User: The target is a BolA family transcriptional regulator from Alphaproteobacteria.
Target sequence: MTKGERKKRIEKILIENFKPEHLNIVDDSKSHSGHMEASSDGETHYNIEIESDAFTGKNRIERERMIYKLLEKEFQTGLHALSLKFRN
Starting binder: NKKKKLKNMSKKEKKKFKKDAKELISDAIKRFKKDVKKIRKEAKNLEETVKKLVEKIPIFGKLADTFKEDGFTDEEIKEIFIEVLKENQ

Predicted complex (target, then binder):
């Protein structure tokens, strides 16, 4: 596990699959790791803001499922949670 | 960027939204199958299973939080989780 590489993989996957008009990805692991047992590895929580025509006509849950399925490997290798914001 | 809430949905939209919510939970259960299995063995019943899932596995805590933002009550969220757990032995 190397610094910032999960973020880069997520970014590439989302761009390739959604061609977003807006994409912002922020590692939010520190805000969830402020407790004594906080992970030092980072890259476990991401805030993602995305806007794409691919989401037209889909409700929030449908959109989240599309993203979760694409990021399956990341969840299996240490991704804990996503906070997703859709701008459409 | 205002999220569409349950109260702003038609009856048909609410039915679909709840079905989609169950599928999202089901996907997460399959994705975290090993951790979920451990909690099922530790918990005394389904209500305790839901409580432990939400407390101990980050994705389930996040899902519960976002369902609250959608307008589900705590009791409705608990019942949706229980329904999915019964379906995903």
């Amino acid at each position: 596990m190397t610094k910032g590489e999960r973020k880069k993989r997520i970014e590439k996957i989302l761009i390739e699959n959604f061609k977003p008009e807006h994409l912002n990805i922020v590692d939010d692991s520190k805000s969830h790791s402020g407790h004594m047992e906080a992970s030092s590895d980072g890259e476990t929580h991401y805030n993602i803001e995305i806007e794409s025509d691919a989401f037209t006509g889909k409700n929030r849950i449908e959109r989240e499922r599309m993203i979760y399925k694409l990021l399956e490997k990341e969840f299996q290798t240490g991704l804990h949670a996503l906070s997703l914001k859709f701008r459409n | 960027n205002k999220k569409k809430k349950l109260k702003n949905m038609s009856k048909k939209e609410k039915k679909k939204f709840k079905k989609d919510a169950k599928e999202l939970i089901s996907d997460a259960i399959k994705r975290f199958k090993k951790d979920v299995k451990k909690i099922r063995k530790e918990a005394k019943n389904l209500e305790e299973t839901v409580k432990k899932l939400v407390e101990k596995i980050p994705i389930f805590g996040k899902l519960a939080d976002t369902f609250k933002e959608d307008g589900f009550t705590d009791e409705e969220i608990k019942e949706i989780f229980i329904e999915v757990l019964k379906e995903n032995q």

Expert: The structures here are computed, and every effect on binding comes from a calculation on the modelled interface rather than from an experiment.

User: What does K62M do, in the binder's fourth helix?

Expert: Computed binding goes down sharply. The binder's Lys62 lies against target Ser83, a strand residue, and hydrogen bonds to it. Methionine has a similar reach but no charged, hydrogen-bonding tip, which may matter here. The variant cannot be placed reliably on the target, so its new contacts are unknown.

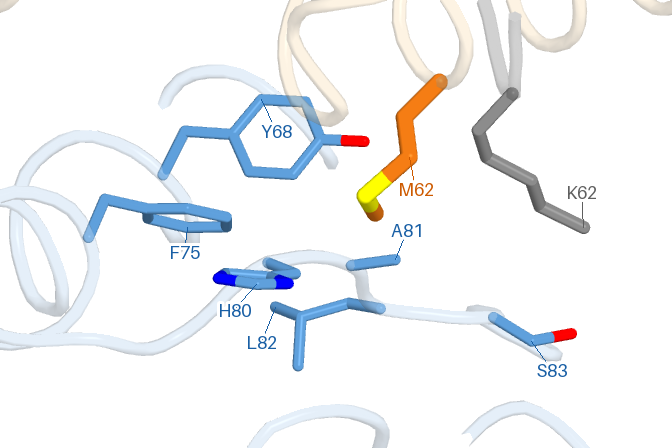
K62M near target Leu82 and Ser83, with the old side chain gray, the new one orange and target residues blue. Only one of the repeated predictions is pictured each time, with dashes for its possible hydrogen bonds; the text counts only contacts that most of the models share.

User: And E23G, in the first helix?

Expert: Predicted affinity is higher, and this becomes the working design. The binder's Glu23 rests against target Arg65 and forms a salt bridge with it, whereas glycine only grazes that arginine. Giving up a salt bridge does not explain a gain, but it suggests this one is dispensable.

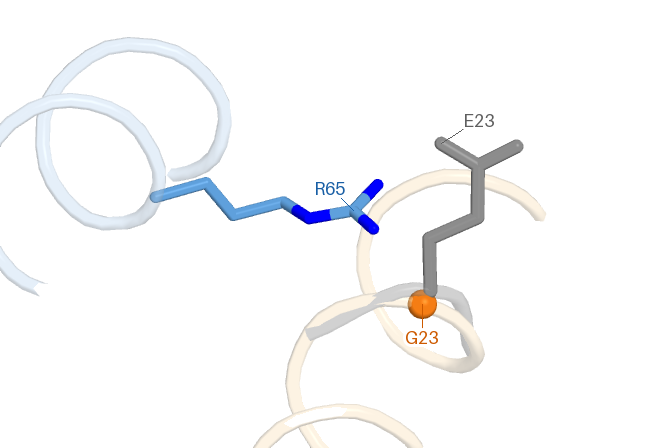
E23G beside target Arg65.

User: What about K16A, earlier in that helix?

Expert: The swap is predicted to be very damaging. The binder's Lys16 pairs with target Glu62, and alanine makes no lasting contact. The binder's Asp20 also lies near Glu62, so the lysine may both supply a salt bridge and offset the repulsion between those acids.

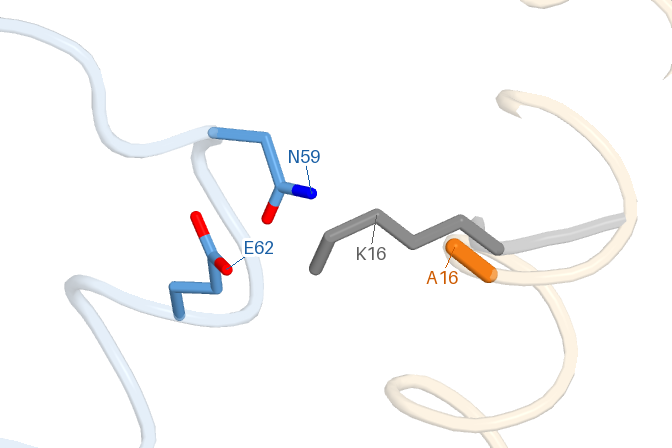
K16A with target Asn59 and Glu62.

User: How does K62Q fare?

Expert: Predicted affinity is much lower. Glutamine lies against target Ser83 just as the binder's Lys62 does, so the contacts do not account for the drop. Methionine and glutamine both remove a positive charge, which suggests that the charge itself is useful.

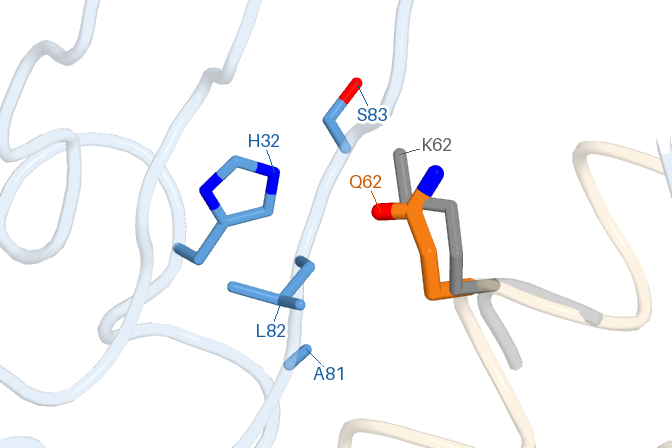
K62Q with target Ala81, Leu82 and Ser83.

User: What happens with P58K, in the fourth helix?

Expert: Computed binding falls steeply. The binder's Pro58 sits against His80, in a target loop. Lysine replaces a compact, rigid ring with a long, flexible, charged chain, and no dependable binding arrangement emerges to show where it goes.

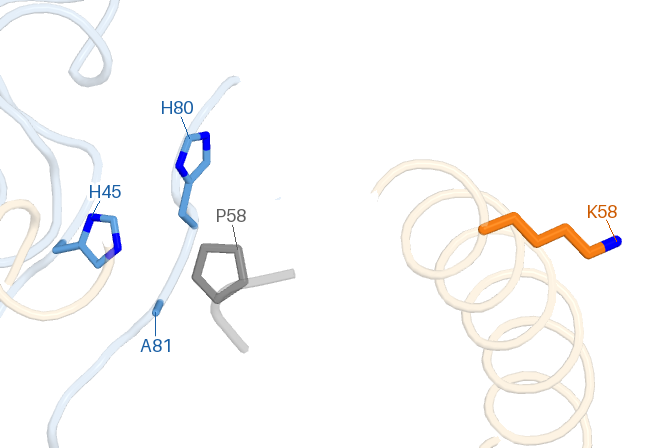
P58K near target His45, His80 and Ala81, with the variant laid onto the earlier design's pose.

User: And the opposite charge there, P58D?

Expert: It too is predicted to be severely damaging. The proline's contact with target His80 again gives way to an uncertain placement of the binder. With both charges disfavored, the likelier need is proline's shape, nonpolar surface or backbone restraint.

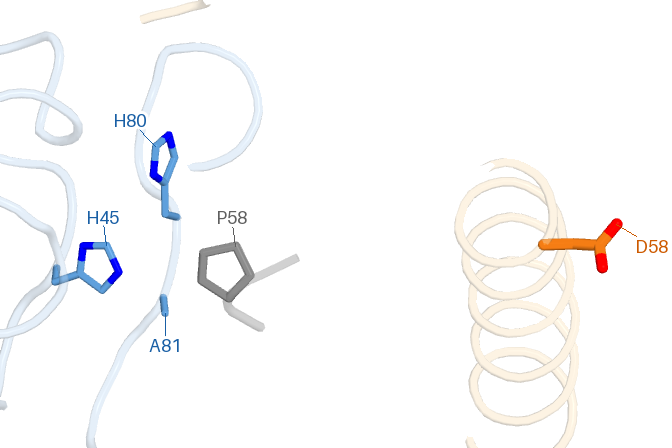
P58D near target His45, His80 and Ala81, with the variant laid onto the earlier design's pose.

User: What does F67Q do, farther along that helix?

Expert: Predicted affinity drops a long way. The binder's Phe67 only brushes target Arg60 and Ile61, and the glutamine variant has no trustworthy docked position. Such light contact hardly explains the loss. The aromatic ring may support the binder's own core, a job poorly suited to a polar amide.

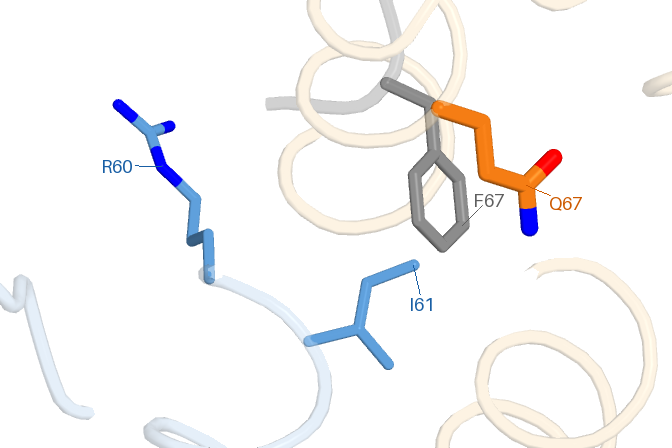
F67Q beside target Arg60 and Ile61.

User: What about L24F/V50K, in the first and third helices?

Expert: Computed binding goes up, and both swaps join E23G in the working design. The binder's Leu24 nestles against Ile61, Arg65 and Tyr68 on a target helix; phenylalanine keeps these and also reaches Glu64. Neither valine nor lysine at binder position 50 holds a contact with the target.

Elsewhere, the binder's Phe67 settles onto target Ile61, while its Lys62 fits less closely against target Ser83. A larger ring covering more of the helix is a plausible cause of the gain, but neither swap is tested alone.

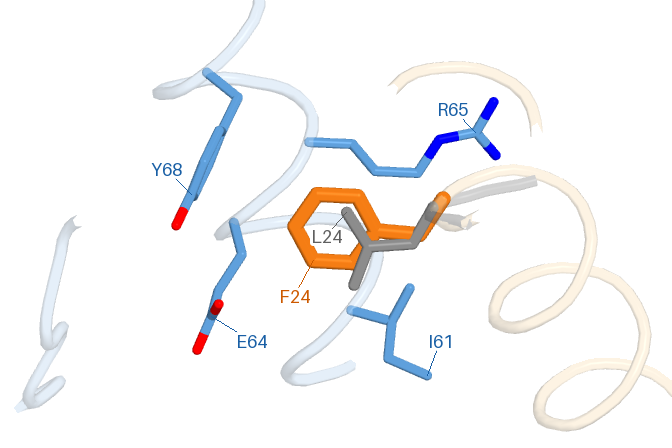
L24F with target Ile61, Glu64, Arg65 and Tyr68.

User: How does P58K behave in this background?

Expert: Predicted affinity is again far lower. Where proline meets target His80, lysine only skims target Met36, and the binder shifts position. Its Arg31 loses the salt bridge and close contact with target Glu72, and its Lys62 loses a hydrogen bond to target Ser83. The binder's Lys34 pairs with Glu72 instead, apparently without making up the loss.

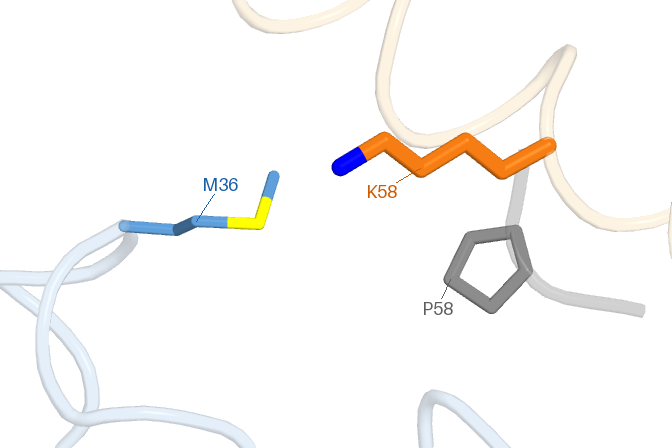
P58K near target Met36, with the old binder laid onto the new pose.

User: And K2R/D70S, in the N-terminal loop and the fourth helix?

Expert: The pair is predicted to be strongly damaging. Binder position 2 stays clear of the target as either lysine or arginine. The binder's Asp70 forms a salt bridge with target Arg60, while serine only lightly meets Arg60 and Ile61. New contacts appear between binder Asp20 and target Glu62, both acidic, and between binder Thr66 and target Glu64. The lost salt bridge is the likeliest cause, though the swaps are not separated.

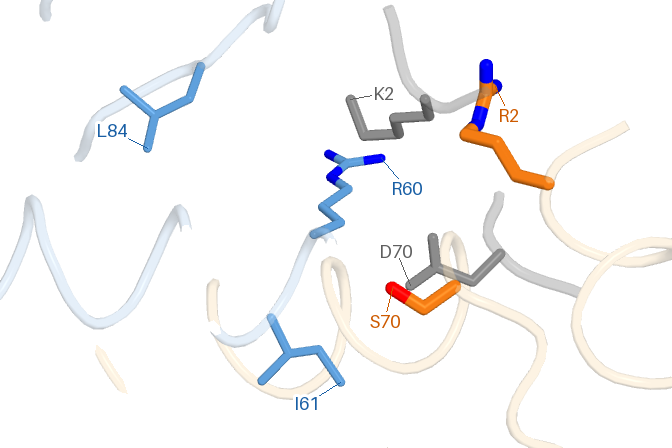
D70S, from K2R/D70S, with target Arg60, Ile61 and Leu84.

User: What does D27E do, in the first helix?

Expert: It is predicted to be tolerated, with little change in binding, and the working design keeps Asp27. That aspartate pairs with target Arg65, and the longer glutamate reaches target Lys69 as well. Either acid suits this basic patch, but the added salt bridge brings no evident benefit.

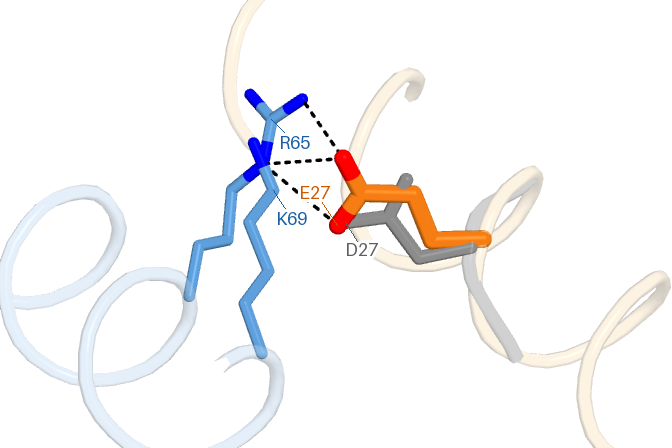
D27E with target Arg65 and Lys69.

User: What about R31K, a turn farther on?

Expert: Computed binding goes down by a wide margin. The binder's Arg31 lies against target Glu72 and Phe75 and forms a salt bridge with the glutamate. With lysine, the complex is too uncertain to assign contacts. The charge is unchanged, so the site probably relies on arginine's reach and its flat guanidinium group, which can meet both an acid and an aromatic ring.

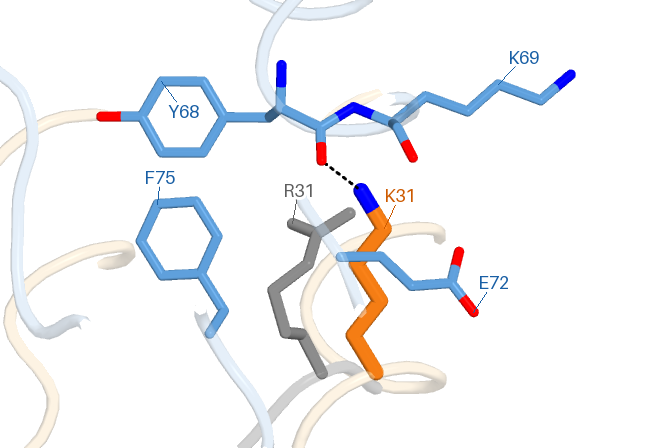
R31K with target Tyr68, Lys69, Glu72 and Phe75.

User: How does K2E/P58L fare?

Expert: Predicted affinity is much reduced. Binder position 2 remains uninvolved, and Leu58 keeps no hold on the target where proline meets His80. The binder moves, parting its Arg31 from target Glu72 and its Ile59 from target Tyr68. K2E could contribute, but the result fits the other swaps at position 58 and suggests that a nonpolar side chain alone cannot replace proline.

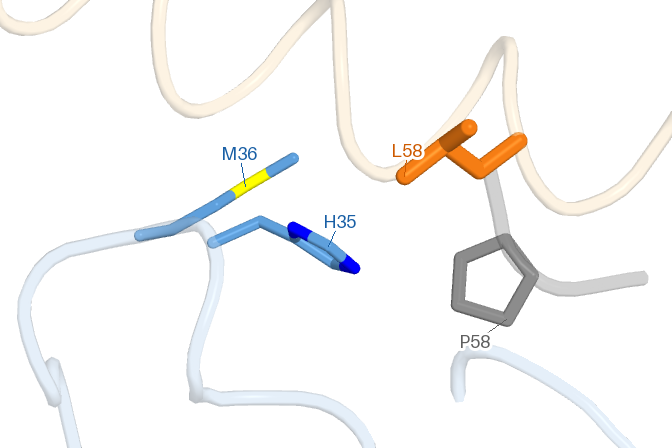
P58L, from K2E/P58L, near target His35 and Met36, with the old binder laid onto the new pose.

User: And K3F, in the N-terminal loop?

Expert: This swap is predicted to be advantageous and enters the working design. By this stage the binder's Lys3 merely brushes target Asn88. Phenylalanine fits against target Arg60, Arg63 and Phe86, and the binder's Lys62 regains close contact with target Ser83. An aromatic ring can lie against arginines and another ring without bringing in a like charge, which probably explains the gain.

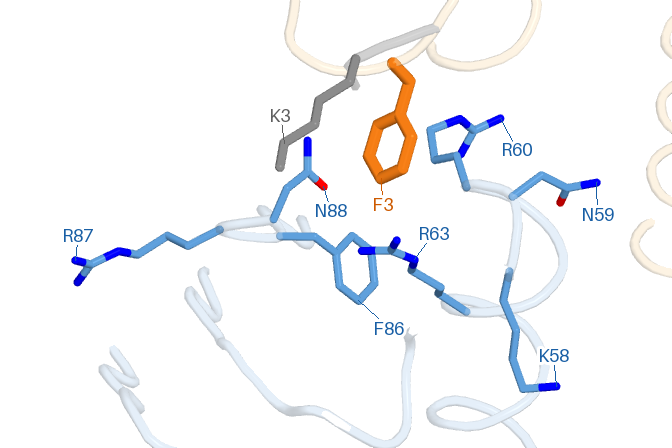
K3F with target Arg60, Arg63, Phe86 and Asn88.

User: What happens with T66K, in the fourth helix?

Expert: Computed binding is essentially unchanged, so the working design retains Thr66. Threonine has only glancing contact with target Arg60, while lysine lies along it. Meanwhile the binder's Lys62 loosens against target Ser83, and the two changes may roughly cancel.

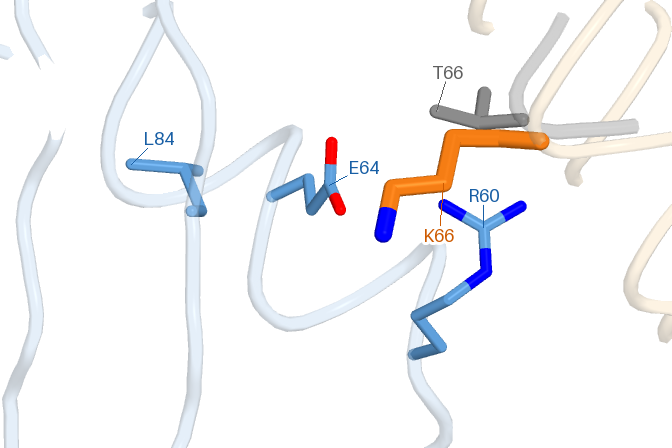
T66K with target Arg60, Glu64 and Leu84.

User: What about A28Q/I59H, in the first and fourth helices?

Expert: Predicted affinity is lower, and neither swap is kept. The binder's Ala28 does not engage the target, whereas Gln28 reaches target Tyr68. His59 contacts that tyrosine as Ile59 does, and the binder's Thr66 closes in on target Arg60. Added contacts do not explain a decline. Polar groups may suit the surroundings of Tyr68 less well than nonpolar ones, but the effect cannot be assigned to either swap.

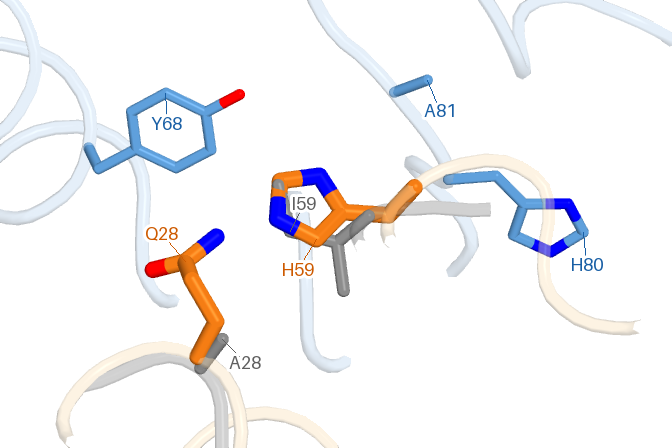
A28Q/I59H with target Tyr68, His80 and Ala81.

User: Which design comes out best overall?

Expert: The one carrying K3F/E23G/L24F/V50K. Its predicted affinity is far higher than the starting binder's, and its interface is modelled with confidence.
Final sequence: NKFKKLKNMSKKEKKKFKKDAKGFISDAIKRFKKDVKKIRKEAKNLEETKKKLVEKIPIFGKLADTFKEDGFTDEEIKEIFIEVLKENQ

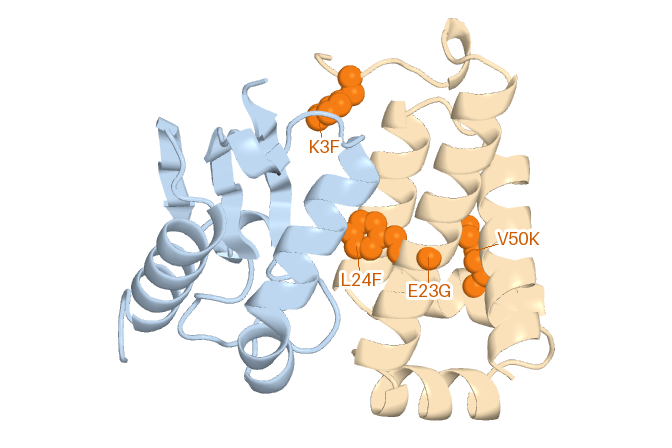
The whole final complex, with the target pale blue, the binder pale orange and side chains that differ from the start as orange spheres.

User: So what does this target want from a binder?

Expert: The predictions favor nonpolar cover along the target helix that carries Ile61 and Tyr68. The binder's Phe17, Phe24 and Phe67 gather around Ile61, its Phe24 and Ile59 meet Tyr68, and its Phe32 meets target Phe75. An aromatic ring at binder position 3 suits target Arg60, Arg63 and Phe86.

Around these, they favor particular polar partners: binder Lys16 for target Glu62, binder Arg31 for target Glu72 and Phe75, binder Lys62 at target Ser83, and probably binder Asp70 for target Arg60. Binder position 58 calls for proline against target His80. There is more freedom at binder position 27, which takes either acid, and at 66, which takes threonine or lysine, while glycine is preferred to glutamate at 23.

The predictions argue against replacing the binder's Pro58, neutralizing its Lys16 or Lys62, trading its Arg31 for lysine, or putting polar residues at 67 or at 28 and 59 together. An extra salt bridge or contact does not by itself raise computed binding.